User: The target is acylphosphatase from Arthrobacter.

Target sequence: MNSPQSPSGSARDQIRVTARVSGLVQGVGFRYRVMRQALKLGLTGTVINQADGSVAITAEGLPSALDGLMEWVRSPSAPGAVENVEERHSPATGEFNGFDAG

Starting nanobody, numbered sequentially: EVQLLESGGGEVQPGGSLRLSCAASGFTISDYFVSWYRQAPGKQREWVSIINTVGNTFYAESVKGRFTISRDNAKNTLYLQMSSLRAEDTAVYYCARANLNGGSVRDPSFAEYWGQGTLVTVKP

Co-folded model of the target and the binder:
């Protein structure tokens, strides 16, 4: 695989946010709006409806872009009515080629 | 023509209960997200509760555990059962049909059709 030092410094600066968003977040255009916001911010990952009515977000990119996404998700402007956001941070894996609602 | 007509408002003592009704015409209530909003004097209209097409219900934090939204599909009517009422619940209550435009419940454009409102006054 690659040497310990990647040729792309931006890949080393990337993190992953894994979040579970609960509330009125399905059937209100939430996944589409998250996808659009994530693409604007240069993020990769997925946003997926869960069987329990929540939405799971896995997003990778620069910490500032992820902060922007998650701040928007928690804001009064977010689609529907977000009740709770559980999030975790981890190193990015680089596995995503875009941002999909899936 | 889409119409929403609220009723059931009135004066109650703190800790009291009221049931609001919203008779819908011009559409089938179970085909849409339908909601309650309220507006206290001098304040912005705020979201209270919503029921989606499959019957799942959602509430603003300030009313959770005290208010229950429901509908009667045979009567094409939305309800709000309010209990443990407080002075801060004093407001004009509005029934609304959601626009589902990808916005927040807090955005005024979230709902396209509104009723005329019914006044709830919680006396000191």
């Amino acid at each position: 695989m690659n040497s310990p030092q990647s040729p792309s410094g931006s890949a080393r600066d990337q993190i992953r946010v894994t979040a579970r968003v609960s509330g009125l977040v399905q059937g209100v255009g939430f996944r589409y709006r998250v996808m659009r916001q994530a693409l604007k911010l240069g993020l990769t990952g997925t946003v997926i409806n869960q069987a329990d009515g929540s939405v799971a977000i896995t997003a990778e990119g620069l910490p500032s872009a992820l902060d922007g996404l998650m701040e928007w998700v928690r804001s009064p402007s977010a689609p529907g009515a977000v009740e709770n956001v559980e999030e975790r941070h981890s190193p990015a894996t680089g596995e995503f080629n875009g941002f999909d609602a899936g | 023509e889409v119409q929403l007509l609220e009723s059931g408002g009135g004066e109650v003592q703190p800790g009291g209960s009221l049931r609001l009704s919203c008779a819908a015409s011009g559409f089938t209530i179970s085909d849409y997200f339908v909601s309650w909003y309220r507006q206290a004097p001098g304040k912005q209209r705020e979201w209270v509760s919503i029921i989606n097409t499959v019957g799942n219900t959602f509430y603003a934090e300030s009313v959770k555990g005290r208010f229950t939204i429901s509908r009667d599909n045979a009567k094409n009517t939305l309800y709000l059962q309010m209990s443990s009422l407080r002075a801060e619940d004093t407001a004009v209550y509005y029934c609304a049909r959601a626009n589902l435009n990808g916005g927040s419940v807090r955005d005024p454009s979230f709902a396209e059709y509104w009723g005329q409102g019914t006044l709830v006054t919680v006396k000191p």

Model: Every structure and binding effect here is a computed prediction, not a measurement.

User: What does G102S+V105A do to the nanobody?

Model: Predicted binding is greatly reduced. In the binder's CDR3 loop, the G102 backbone hydrogen-bonds to target R33, while V105 rests against target G80 and A81 and shares a backbone hydrogen bond with G80. The variant has no reliable placement. Serine may restrict the loop, and alanine offers less nonpolar surface, but their effects cannot be separated.

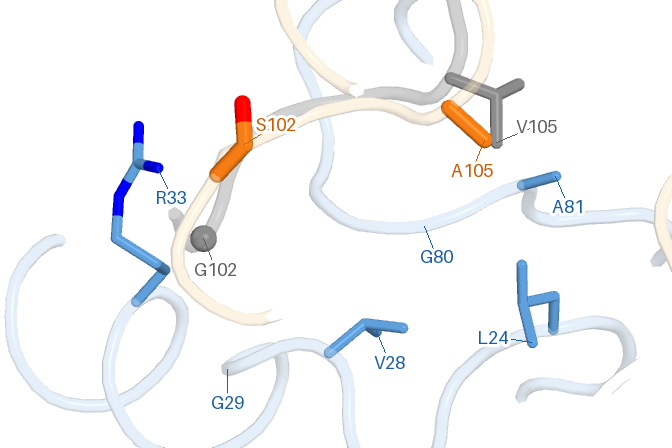
G102S+V105A is shown with old side chains in gray, new ones in orange and target residues, including R33, G80 and A81, in blue. Each close-up shows one of several predicted models, with close polar atoms joined by dashes; the text goes by what most predictions agree on, which may be fewer bonds.

User: How does F58M fare on the starting design?

Model: Predicted affinity is much lower. Binder F58, in CDR2, lies against target G23 and L24, and with methionine the complex becomes uncertain. Both side chains are hydrophobic, so the flat, rigid ring probably supplies a fit that a flexible chain cannot.

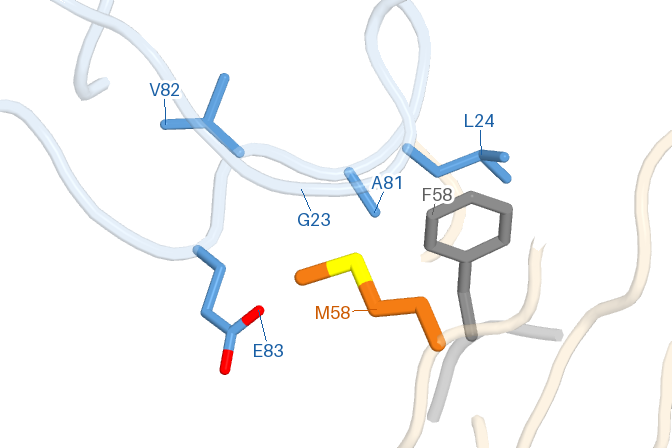
F58M is shown near target G23, L24 and E83.

User: What about F58G+V105Y?

Model: This variant is far less likely to bind than the start, by the model, and no dependable pose emerges. Glycine removes the ring that covers target G23 and L24, while tyrosine may be too large for valine's place beside target G80 and A81. Either could account for the loss.

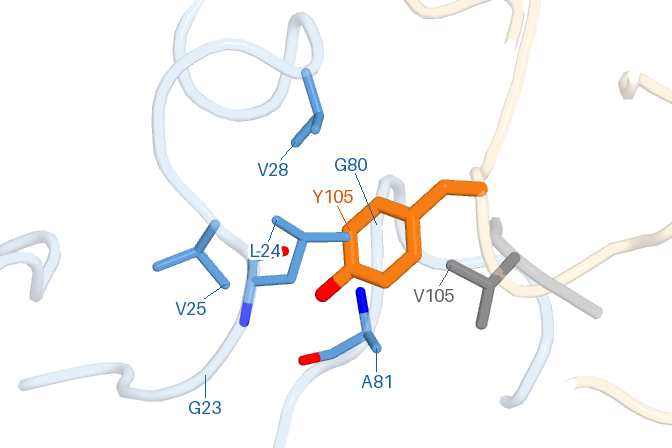
V105Y is overlaid on the earlier design's pose, near target L24, G80 and A81.

User: And G103Y+V105L?

Model: The predicted effect is strongly negative, so the start remains the running best. Binder G103 and V105 both form backbone hydrogen bonds with target G80, which brings the two chains close together. Larger side chains might obstruct that approach, though the variant's position is too uncertain to show it.

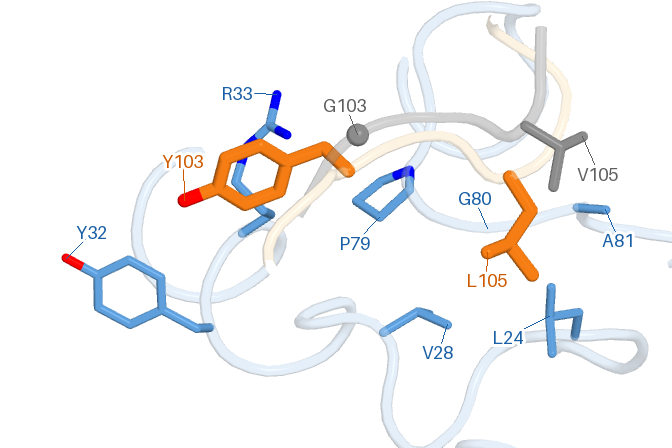
G103Y+V105L is overlaid on the earlier design's pose, near target V28, R33 and G80.

User: What happens with R106Y?

Model: Predicted binding is improved, and R106Y is carried forward. Binder R106 sits against target P76, and tyrosine keeps that partner. Aromatic rings often stack well on proline, so the gain may reflect a better fit at an existing contact.

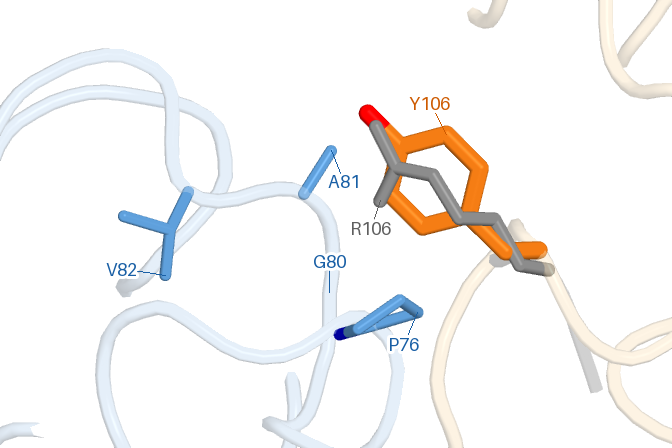
R106Y is shown with target P76, G80, A81 and V82.

User: What does adding F33L do?

Model: Predicted affinity is higher, making F33L+R106Y the running best. Binder F33, in CDR1, contacts target L24, G27 and V28, whereas leucine only grazes the latter two. Meanwhile, binder G103 gains a backbone hydrogen bond with target V28, and binder G102 loses its bond to target R33. The smaller side chain may let CDR3 settle differently, outweighing the lost packing.

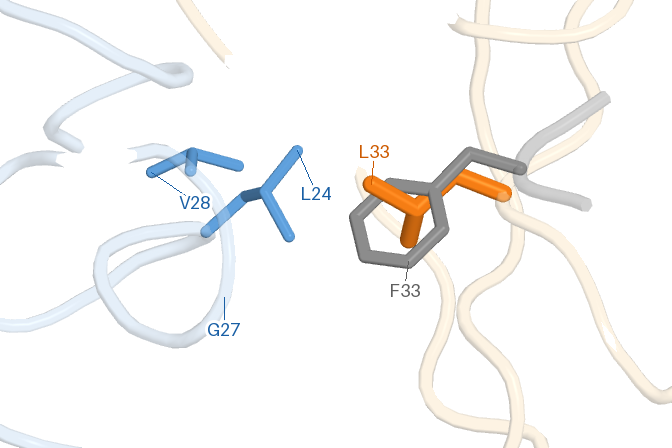
F33L is shown with target L24, G27 and V28.

User: How does N99D compare with that design?

Model: It is far inferior by the score. Neither residue at binder position 99 holds a lasting contact with the target. Binder G103 loses its bond with target V28, and binder G102 regains its bond to target R33. The added negative charge may disturb the loop's shape, but direct contacts do not explain so large a drop.

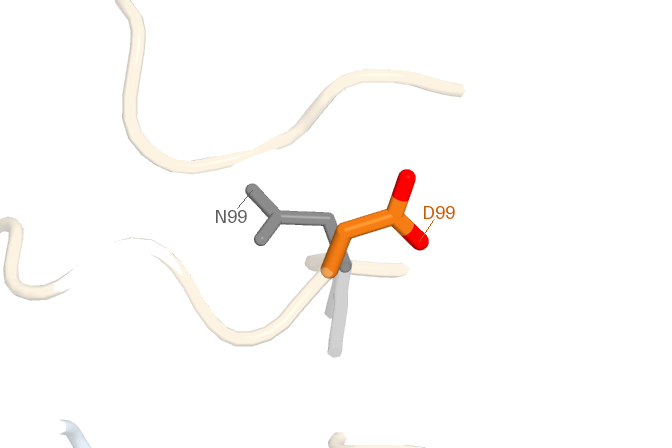
N99D is shown with no target residue close enough to draw.

User: What comes of I50Y+V105D?

Model: Predicted binding is sharply reduced, with no trustworthy pose. In the running best, binder I50 touches target L24, and binder V105 covers target G80 and A81. Tyrosine could crowd the first contact, and aspartate would put a charge against a nonpolar patch at the second. The trial does not isolate either swap.

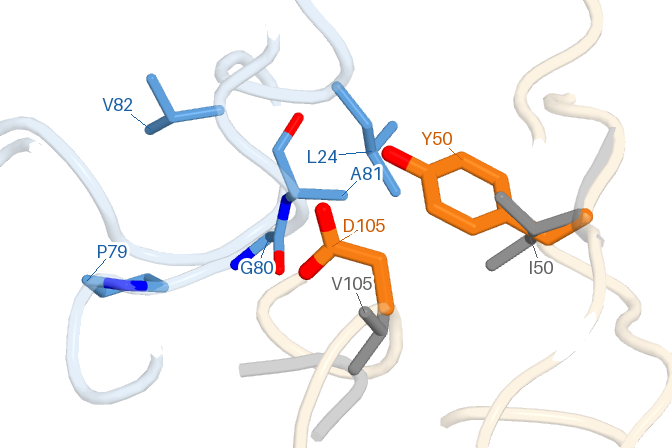
I50Y+V105D is overlaid on the earlier design's pose, near target L24, G80 and A81.

User: And N101F+V105I?

Model: The pair has a large negative predicted effect. Binder N101 only brushes target V28, while binder V105 fits against target G80 and A81; their replacements cannot be placed reliably. Isoleucine keeps valine's branching and adds just one carbon, which might be too much here, but the bulky phenylalanine could equally be responsible.

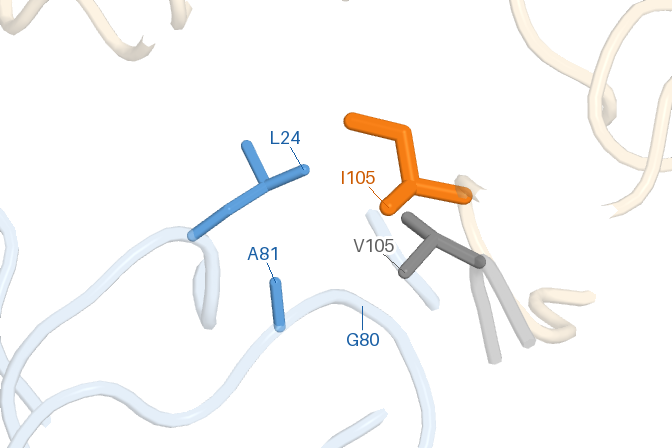
V105I is shown with target L24, G80 and A81.

User: What if the trial is V105I+Y106S?

Model: Predicted affinity is again much lower, and the binding arrangement is unresolved. Serine removes the ring that meets target P76, while isoleucine enlarges the side chain beside target G80 and A81. Both variants containing V105I fare badly, which casts suspicion on it, although it never appears alone.

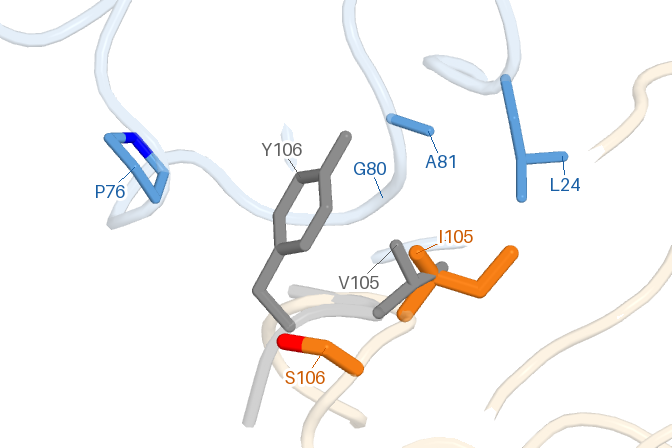
V105I+Y106S is shown with target P76, G80 and A81.

User: How does L33Y+Y106R do?

Model: By the model, it is much less likely to bind than the running best. Light contact from binder L33 to target G27 and V28, and packing of binder Y106 against target P76, give way to an uncertain pose. Arginine undoes an earlier gain, and tyrosine may crowd the target loop. Since the start docks with F33 and R106, the extra hydroxyl at binder position 33 is a plausible problem.

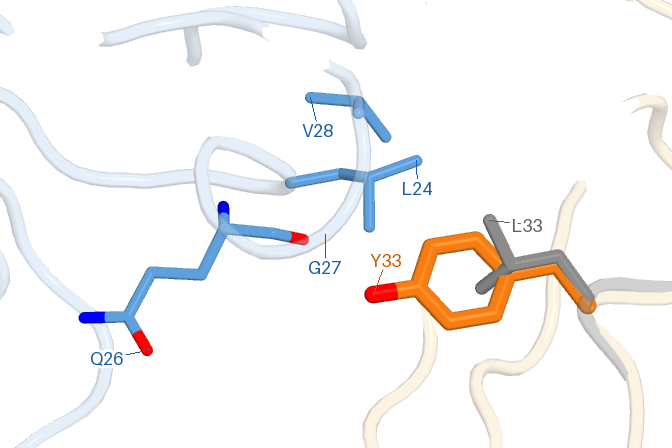
L33Y is overlaid on the earlier design's pose, near target L24, G27 and V28.

User: What does F58M do now that F33L+R106Y is in place?

Model: Predicted binding is greatly reduced here too. Without the ring against target G23 and L24, the nanobody again finds no convincing placement. The same single swap giving the same result in two backgrounds strengthens the inference that this patch needs phenylalanine's shape as well as its hydrophobicity.

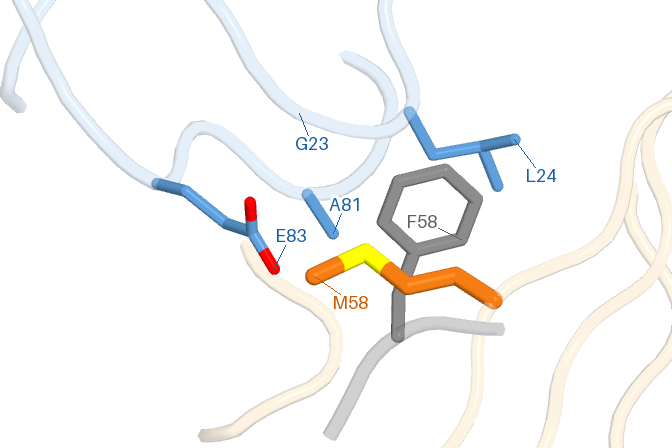
F58M is shown with target G23, L24, A81 and E83.

User: What about F110V?

Model: Predicted binding is essentially unchanged, and the swap is not kept. Neither side chain at binder position 110 consistently reaches the target. Elsewhere, binder L100 gains contact with target V28, and the binder G102 backbone bonds to target V28 and R33, while binder G103 loses its bond with V28. New contacts evidently need not add up to a better design.

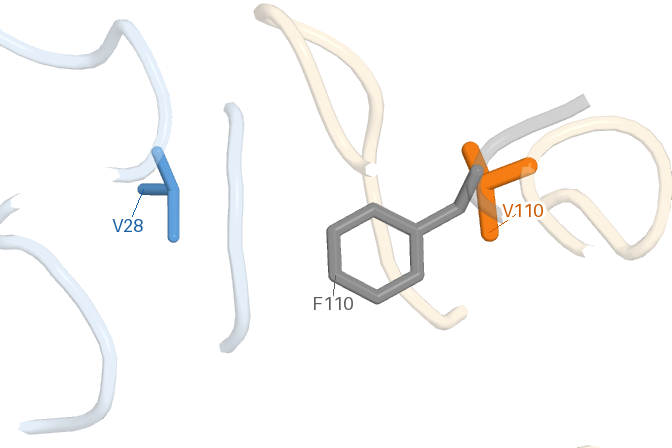
F110V is shown with target V28.

User: And V54G+A98V?

Model: The predicted effect is positive, and both swaps join the running best. Neither binder position, 54 in CDR2 or 98 in CDR3, makes a persistent target contact before or after. However, binder L33 now meets target L24, binder L100 meets target V28, and the backbone bond with V28 passes from binder G103 to G102. The pair probably acts indirectly through loop shape, and neither swap can be credited alone. Similar CDR3 changes accompany F110V without benefit, so they are an incomplete explanation.

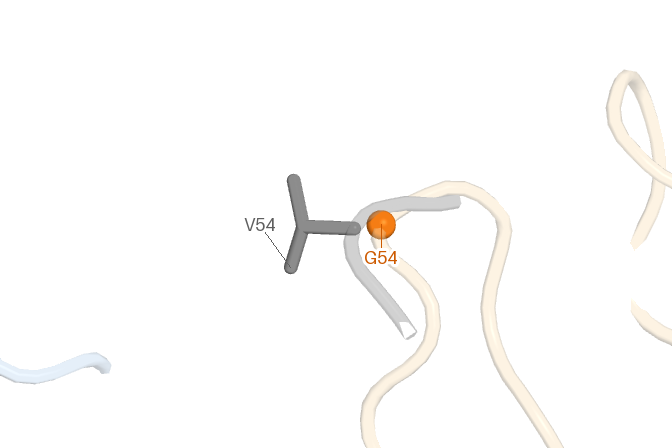
V54G is shown with no target residue near enough to draw.

User: What is the effect of S104W on that design?

Model: Predicted affinity is far lower. Binder S104 hydrogen-bonds to the backbone of target P76, and with tryptophan there is no credible docked arrangement. The swap removes the small hydroxyl and adds a very large ring system, so lost bonding, crowding or both may be at work.

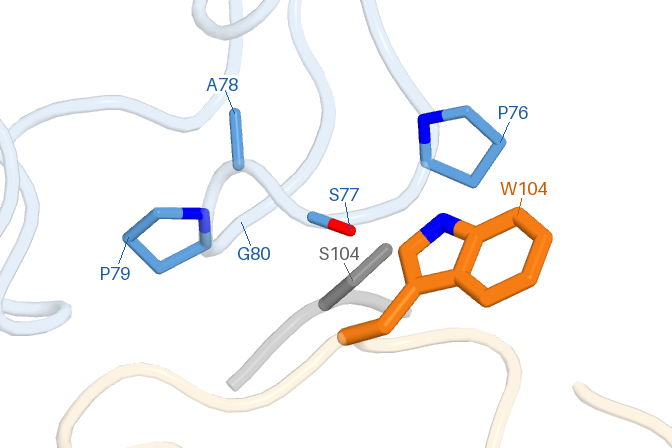
S104W is shown with the target loop from P76 to G80.

User: And S104V?

Model: It is also far inferior to the running best by the score. Valine touches target S77 but cannot make serine's hydrogen bond to target P76. Binder L33, W47 and Y106 also lose their contacts with target L24, A81 and P76, respectively. Since a modest side chain and a large one both fare badly, the serine hydroxyl probably helps anchor the wider interface.

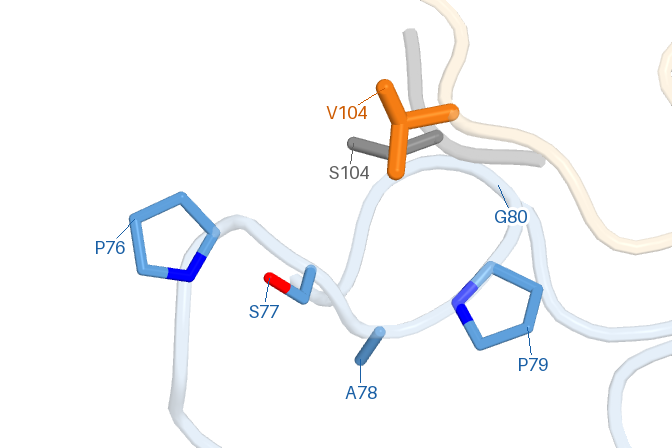
S104V is shown with target P76, S77 and their loop neighbors.

User: Which design is best overall?

Model: The design carrying F33L+V54G+A98V+R106Y, whose predicted binding is greatly improved over the start. Its interface is modelled with confidence and includes bonds from the binder G102 backbone to both target V28 and R33.

Final sequence: EVQLLESGGGEVQPGGSLRLSCAASGFTISDYLVSWYRQAPGKQREWVSIINTGGNTFYAESVKGRFTISRDNAKNTLYLQMSSLRAEDTAVYYCARVNLNGGSVYDPSFAEYWGQGTLVTVKP

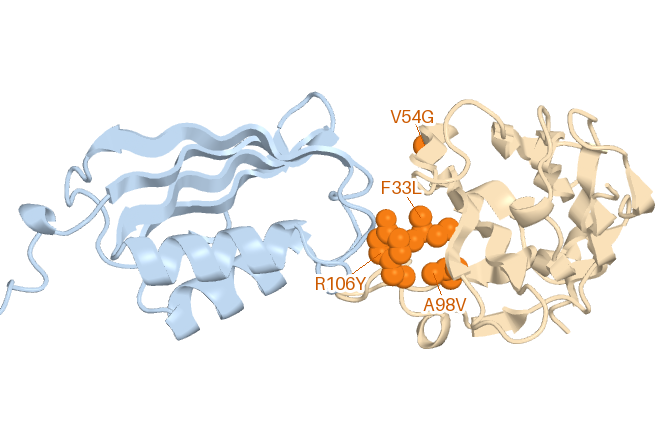
The whole final complex is shown with the target in pale blue, the binder in pale orange and side chains that differ from the start as orange spheres.

User: What does this target want from a binder?

Model: The predictions favor nonpolar cover for the target's loops, combined with close backbone pairing. Around target G23, L24 and V28, that means an aromatic F58 and aliphatic I50, L33 and L100 on the binder. Along target P76 to A81, they favor binder G103 and V105 bonding to the G80 backbone, a small hydroxyl at binder 104, and the rings of binder Y106 and W47 against P76 and A81, respectively. Away from the contact surface, binder G54 and V98 are favored as a pair.

They argue against methionine at binder 58, aspartate at 99 and hydrophobic replacements at 104. Binder G102, G103, V105 and I50 are also best left alone, with the caution that the evidence for each comes only from paired swaps.